Mutational analysis of a minibinder against an RloB domain-containing protein

The binder covered a surface of helices and loops on its target, an RloB domain-containing protein. This surface combined a patch of aromatic side chains with exposed backbone groups and both acidic and basic residues. All structures were computed, and every binding outcome was inferred from them rather than measured.

Target sequence: MSDLALPDRAHVLFVCEGTFEQYLVETLLNENRLIVASDAVIGVTRTRSAAQIQEQYLNYDYDWPLVILRVLDSRRENFALGRLYRERYPVFNFYTHPEIEMLIIVCEDCFADYSKHHKSSMKPSEYCMQKLKFGDVKSRTFLESYWTAESLVQAIRSYAALARIPKGEFSLADLLK

Starting binder sequence: QNEEDLPPEKQAEIAILRELIAIARKEYRELIDKISEKSQEEAKKSHIRYTKYLGNRIDEVFR

In silico complex, binder last:
Amino acid sequence: MSDLALPDRAHVLFVCEGTFEQYLVETLLNENRLIVASDAVIGVTRTRSAAQIQEQYLNYDYDWPLVILRVLDSRRENFALGRLYRERYPVFNFYTHPEIEMLIIVCEDCFADYSKHHKSSMKPSEYCMQKLKFGDVKSRTFLESYWTAESLVQAIRSYAALARIPKGEFSLADLLK
Amino acid sequence: QNEEDLPPEKQAEIAILRELIAIARKEYRELIDKISEKSQEEAKKSHIRYTKYLGNRIDEVFR
């Protein structure tokens, strides 16, 4: 079990892999469901390039430490701050494997069906489309129509309970109050 | 997280709402493969709308 240790007082930058991840973070911040308070957050961005993050956010003197929280659906994404930034700006990664759409599958009580019968032949996004008959689940229109704060929280917690999370890795459940 | 601190009648209300959501999910899964593609679109919209309504009711109990 990973041990998440954030500073008592910090600025927070969320770096989200895509639209779903950004929507999730924004929704949970607005509803005060994360261990990070909204007033600590300097941004929620989909800018994934370390160089762009450095240029846009990391060339200022902040009055509190700044931590970077990355919300990801892949363990293989390359993100490396330059040497001068790495020592100043801790980075924590929060995964939903193999795709963020696992949260929809869990929400629909389909984790067992997917894992036992379909994971070798289709991605979670394909399962949502083909088996659940949900259309474009990554669009903001779908996300706004589908999720409540409560359903997101329950899906995140259920995913963490059902998935085998590797030692030393964080899931989104580690960000929940 | 704070559910255990709620009055018993609110805890019971949340349990009922969760059961209704579980029933709706099961019914959707059993129905969706048996109807036409046109009807699938309406069934999907109805399912999403109803389960979201029930989820919002749970959120209201915690407020």

The starting binder used two helices. Helix 1 ran past target C107 to C110 and K131 to F134, while helix 2 crossed target F134, S145 and Y146 and continued toward E150 and R33. Each design was compared with its parent, the best design up to that point.

As a variant of the parent, I32→E was predicted to be a weaker binder. I32, in helix 1, had rested against target K133. Glutamate could in principle pair with that lysine, but the variant could not be placed reliably, suggesting that nonpolar contact mattered more.

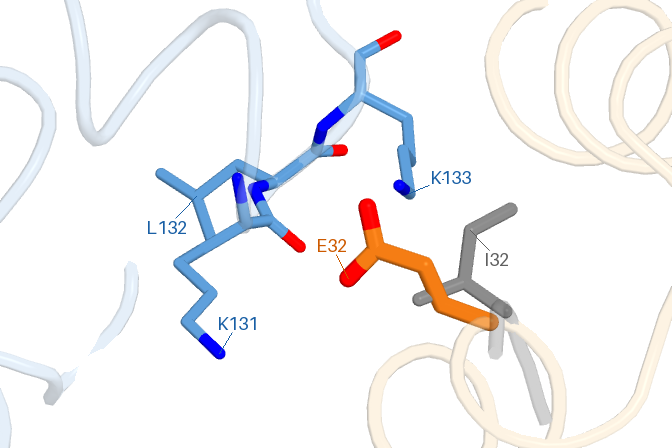
I32→E overlaid on the parent's pose, with the old side chain gray, the new one orange and target K131, L132 and K133 blue. Here and below, any dashes link polar atoms that lie close in one sampled model; only those that persist from model to model count as bonds in the text.

The predicted effect of R29→G/K44→Y on binding was unfavorable. Binder R29 had touched target C110 and L132 and hydrogen-bonded to the K131 backbone, while binder K44 lay against target F134. No dependable complex emerged. Glycine removes the side chain and tends to destabilize helices, but the bulky tyrosine may also have contributed.

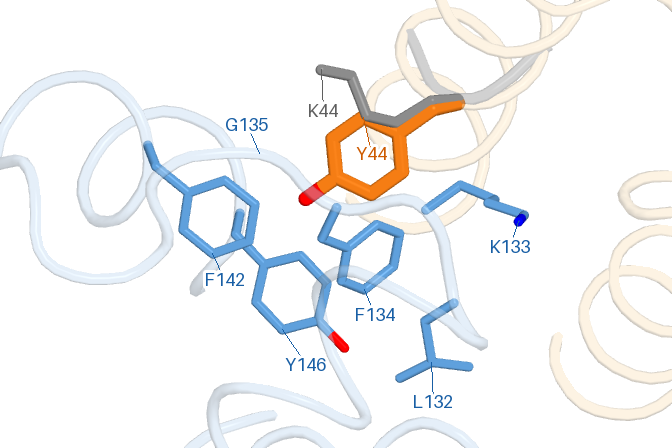
K44→Y overlaid on the parent's pose, near target K133, F134, F142 and Y146.

For Q1→D/R25→Q, the prediction was worse binding. The binder's terminal Q1 had only grazed target K177, whereas R25 in helix 1 had formed a salt bridge with target D109 and a hydrogen bond to the C107 backbone. Losing a positive charge beside this acidic stretch seemed the likelier cause, although the new pose was uncertain.

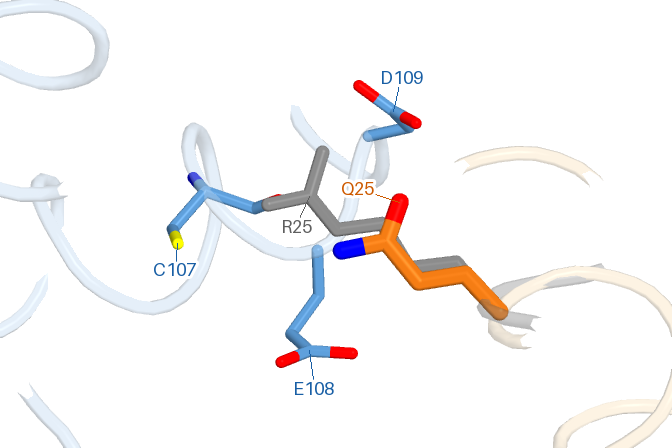
R25→Q overlaid on the parent's pose, near target C107, E108 and D109.

Relative to the parent, I48→V/I58→T was modelled as a weaker binder. In helix 2, I48 had sat against target F134, S145 and Y146, and I58 against target E150. Both replacements were smaller and may have supplied too little nonpolar surface, but no reliable pose was available to check this.

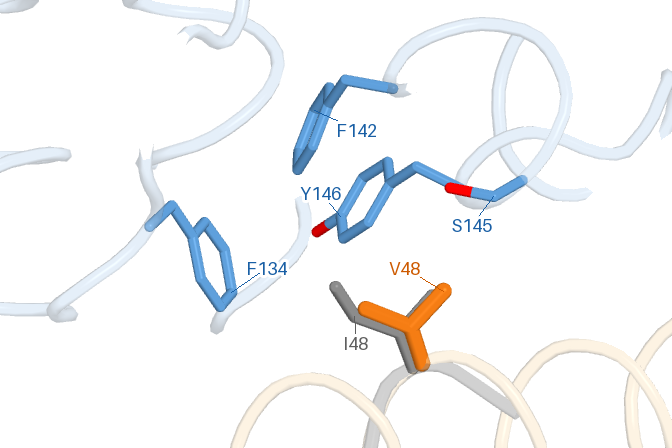
I48→V overlaid on the parent's pose, near target F134, F142, S145 and Y146.

The computed effect of Y28→I was unfavorable. Y28, in helix 1, had contacted target F134 and hydrogen-bonded to the L132 backbone. Isoleucine has neither a ring nor a hydroxyl, which may explain why the variant found no well-defined position on the target.

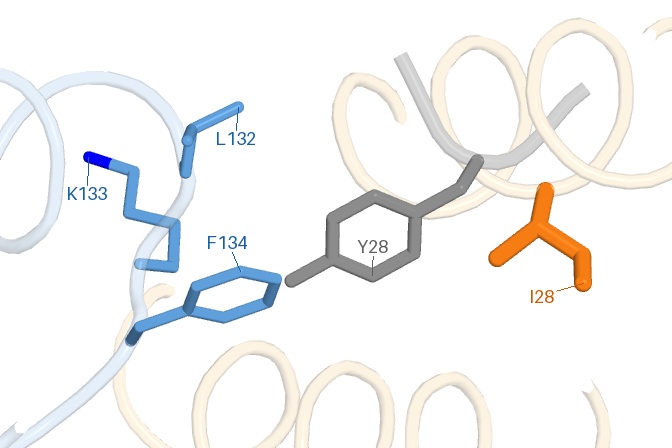
Y28→I overlaid on the parent's pose, near target L132, K133 and F134.

For R25→K/G55→E, the prediction was little change in binding, and the parent was retained. Binder K25 kept the contacts with target C107 and E108 but lost the D109 salt bridge. In helix 2, E55 reached target S151, while the binder's C-terminal region lost contacts with target E150 and E31. Lysine may have been an adequate substitute, or gains and losses may have cancelled.

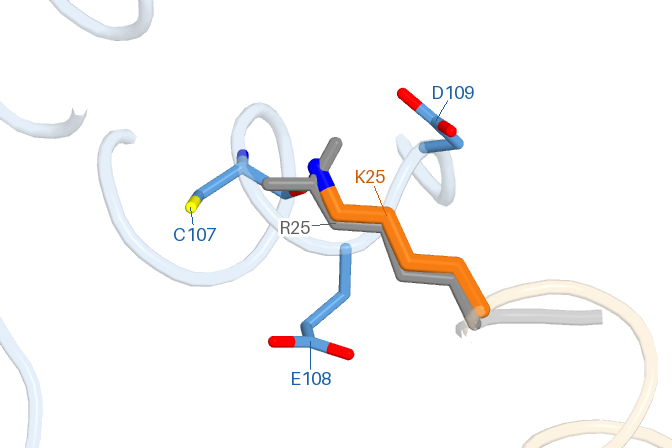
R25→K with target C107, E108 and D109.

The Q40→E variant was predicted to bind more weakly than the parent. Q40, in helix 2, had leaned on target K133. Glutamate kept the shape and added a seemingly complementary charge, yet its placement was uncertain, and the contacts offered no explanation.

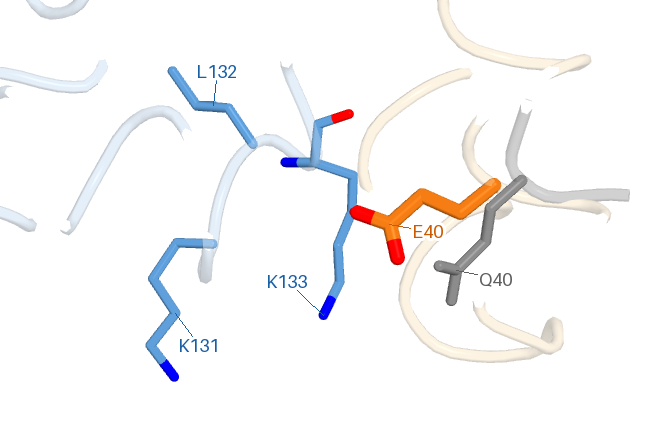
Q40→E overlaid on the parent's pose, near target K131, L132 and K133.

The modelled effect of I58→K/D59→K was unfavorable. Late in helix 2, I58 had touched target E150, and D59 had paired with target R33 and hydrogen-bonded to the E150 backbone. Lysine at position 59 could repel R33, but with two mutations and no trustworthy pose, the cause remained open.

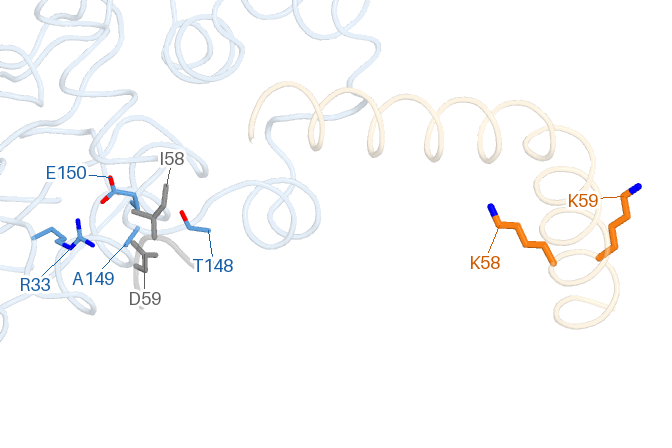
I58→K/D59→K overlaid on the parent's pose, near target R33, T148, A149 and E150.

For I48→M/N56→K, the prediction was much better binding, and this design became the parent. Binder M48 kept the contacts with target F134, S145 and Y146 and also reached F142. Binder K56, like the asparagine before it, only brushed target T148. Elsewhere, binder R29 gained a salt bridge with target D109, and binder K52 a hydrogen bond to the target W147 backbone. The longer, flexible methionine plausibly fitted the aromatic patch better, although its contribution was not isolated.

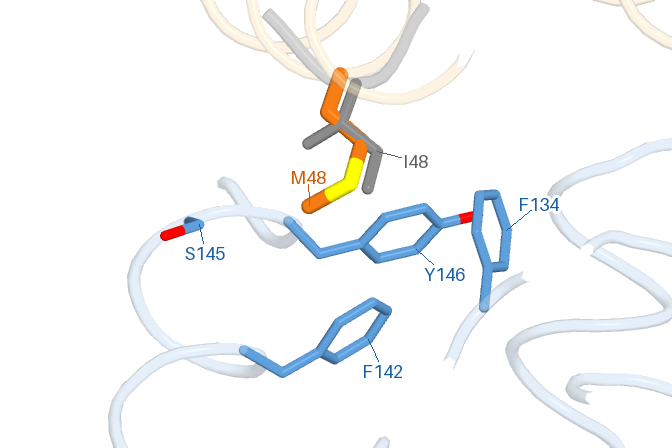
I48→M with target F134, F142, S145 and Y146.

As a variant of the new parent, I32→M/F62→V was predicted to be a far weaker binder. Binder M32 still touched target K133, but V62, at the end of helix 2, lost the phenylalanine's contact with target R33. The bridge from binder R29 to target D109 also disappeared. Shortening residue 62 was a plausible cause, though not separable from the other mutation.

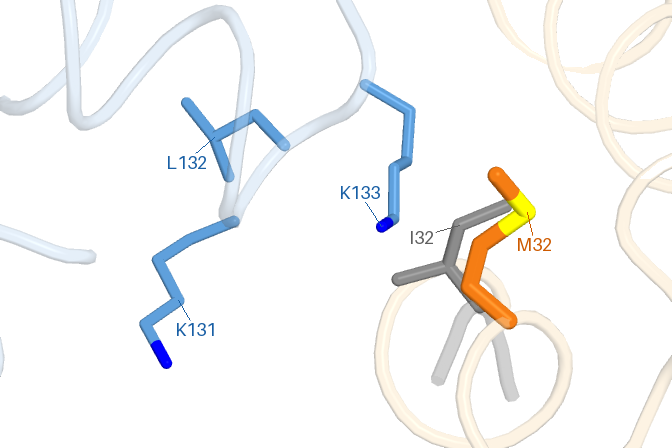
I32→M with target K131, L132 and K133.

The predicted effect of H47→Y was favorable, and the mutation was carried forward. In helix 2, tyrosine preserved the histidine's hydrogen bond and packing with target E108 and added contact with F134. Its larger ring probably linked the acidic and aromatic parts of the site more effectively. Binder R25 also gained a salt bridge with target E108, while binder R29 lost its bridge with D109.

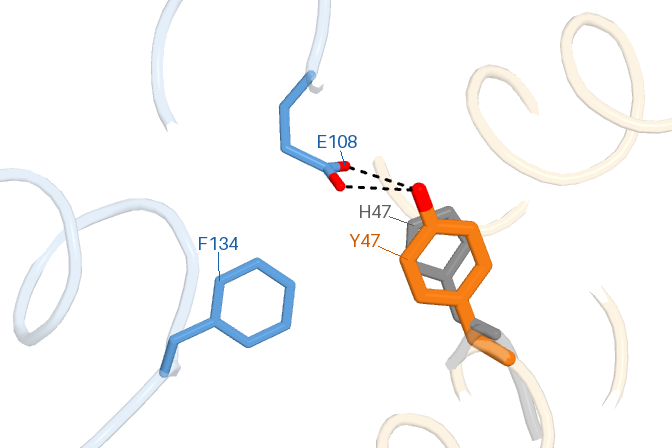
H47→Y with target E108 and F134.

For F62→R, binding was expected to stay about the same, and the mutation was not kept. Arginine lay against target R33 as phenylalanine had, despite their like charges. This suggested that reach mattered more than aromaticity at this position.

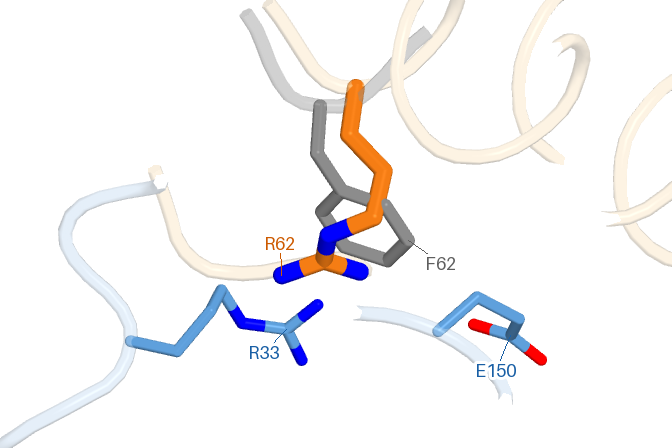
F62→R with target R33 and E150.

The I16→E/A43→Y variant was modelled as about as effective a binder as the parent, which stayed in place. Neither position, in helices 1 and 2 respectively, made lasting contact with the target before or after. Some polar contacts shifted elsewhere without evident net effect.

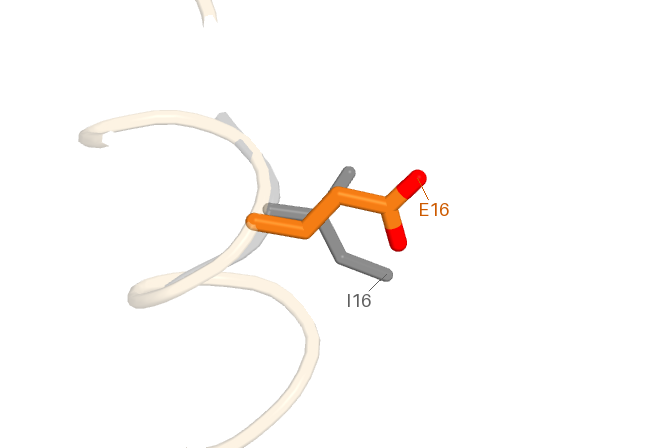
I16→E, with no target residue near enough to draw.

The computed effect of Q40→E on the current parent was strongly unfavorable. This time binder E40 stayed against target K133 and formed a salt bridge with it, so the contacts did not account for the result. One possibility was that stripping water from the carboxylate cost more than the pairing returned.

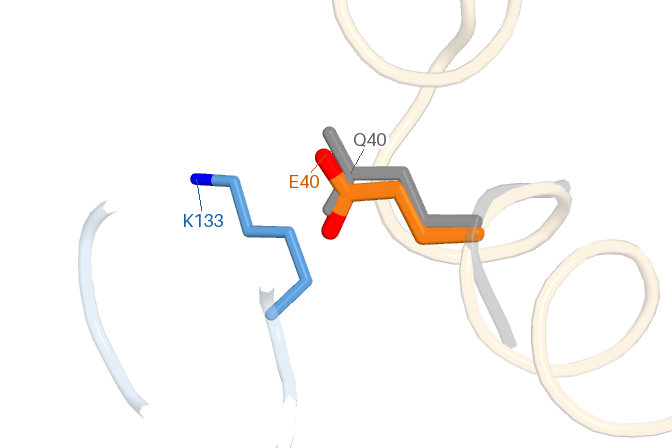
Q40→E with target K133.

For K52→R, the prediction was essentially unchanged binding, and lysine was retained. This helix 2 residue kept its hydrogen bonds to the backbone of target E144 and W147, while its packing moved from T148 to E144 and S145. Either long, positively charged donor appeared to suit those carbonyls.

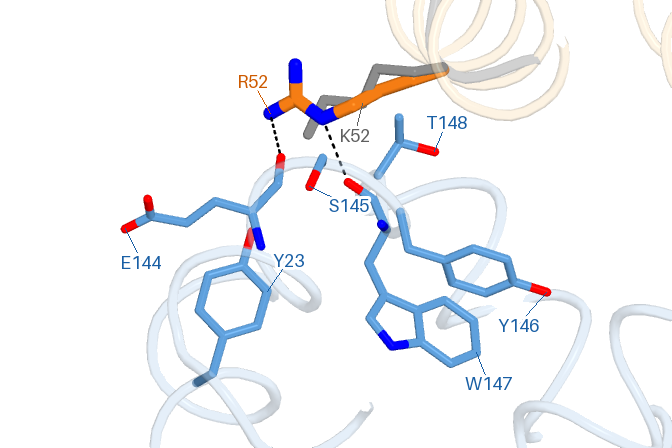
K52→R with target Y23 and E144 to T148.

As a variant of the parent, S39→D was predicted to bind about equally well and was not adopted. Neither side chain engaged the target steadily. Binder K44 gained a hydrogen bond to the target K133 backbone, perhaps offsetting the packing that binder Y28, I32 and Q40 lost with target F134 and K133.

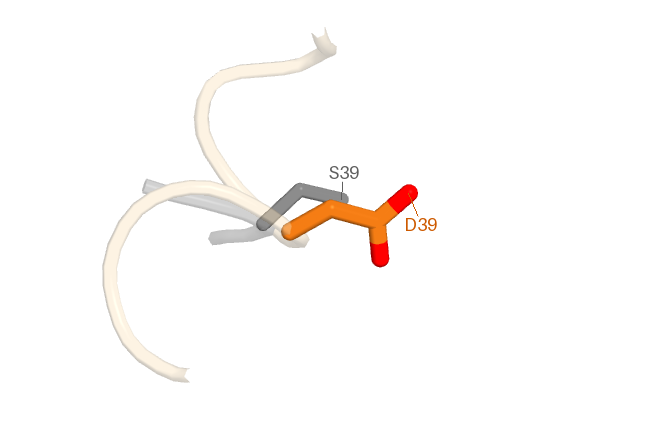
S39→D, with no target residue near enough to draw.

The modelled effect of K44→A was neutral, leaving the parent in place. Alanine in this helix 2 position scarcely reached target F134, where lysine had rested, and binder M48 lost contact with target S145. The lysine's packing therefore seemed dispensable in this parent.

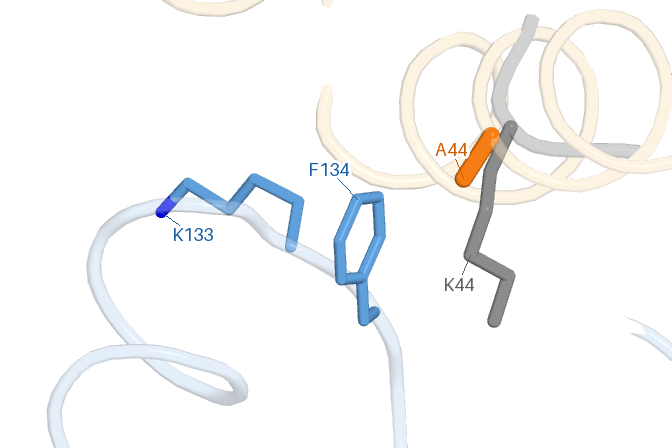
K44→A with target K133 and F134.

For R18→E, the prediction was much worse binding. R18, in helix 1, had formed a salt bridge with target E150, whereas glutamate made no stable contact. Binder D59 also lost its hold on target A149. The charge reversal probably replaced attraction with repulsion and loosened this end of the interface.

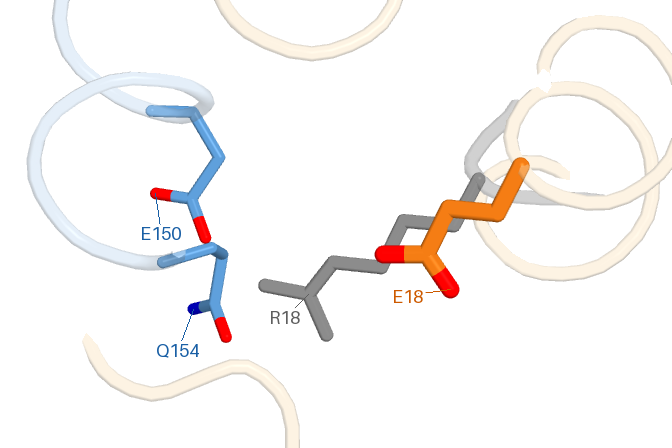
R18→E with target E150 and Q154.

The best design overall carried H47→Y/I48→M/N56→K. It was predicted to bind far better than the starting binder, and its interface was modelled with confidence.

Final binder sequence: QNEEDLPPEKQAEIAILRELIAIARKEYRELIDKISEKSQEEAKKSYMRYTKYLGKRIDEVFR

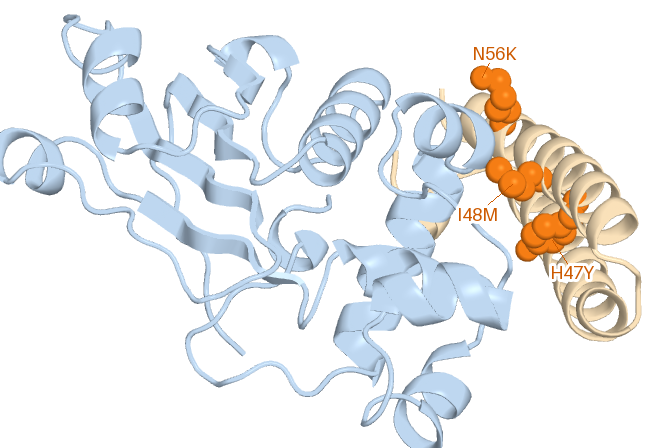
The final complex, with the target pale blue, the binder pale orange and side chains that differ from the start as orange spheres.

The predictions favored a binder that covered the target's aromatic patch of F134, F142 and Y146. Tyrosine at binder position 47, spanning target E108 and F134, was the only gain traced to a single mutation. A long, flexible nonpolar residue at 48 was favored in combination with K56. Beside target L132 to F134, the preferred binder residues were tyrosine at 28, isoleucine at 32 and neutral glutamine at 40.

Around this core, the favored designs kept basic residues at binder position 18 facing target E150, at 25 and 29 facing target E108 and D109, and at 52 facing backbone carbonyls. Near target R33, they kept aspartate at 59 and a large side chain at 62. Binder positions 16, 39 and 43 tolerated the changes tried, and 44 tolerated alanine. The predictions argued against glutamate at 18, 32 or 40, even beside a target lysine, and against isoleucine at 28. With less certainty, because the mutations came in pairs, they also disfavored glutamine at 25, glycine at 29, smaller side chains at 48, 58 or 62, and lysines at 58 and 59.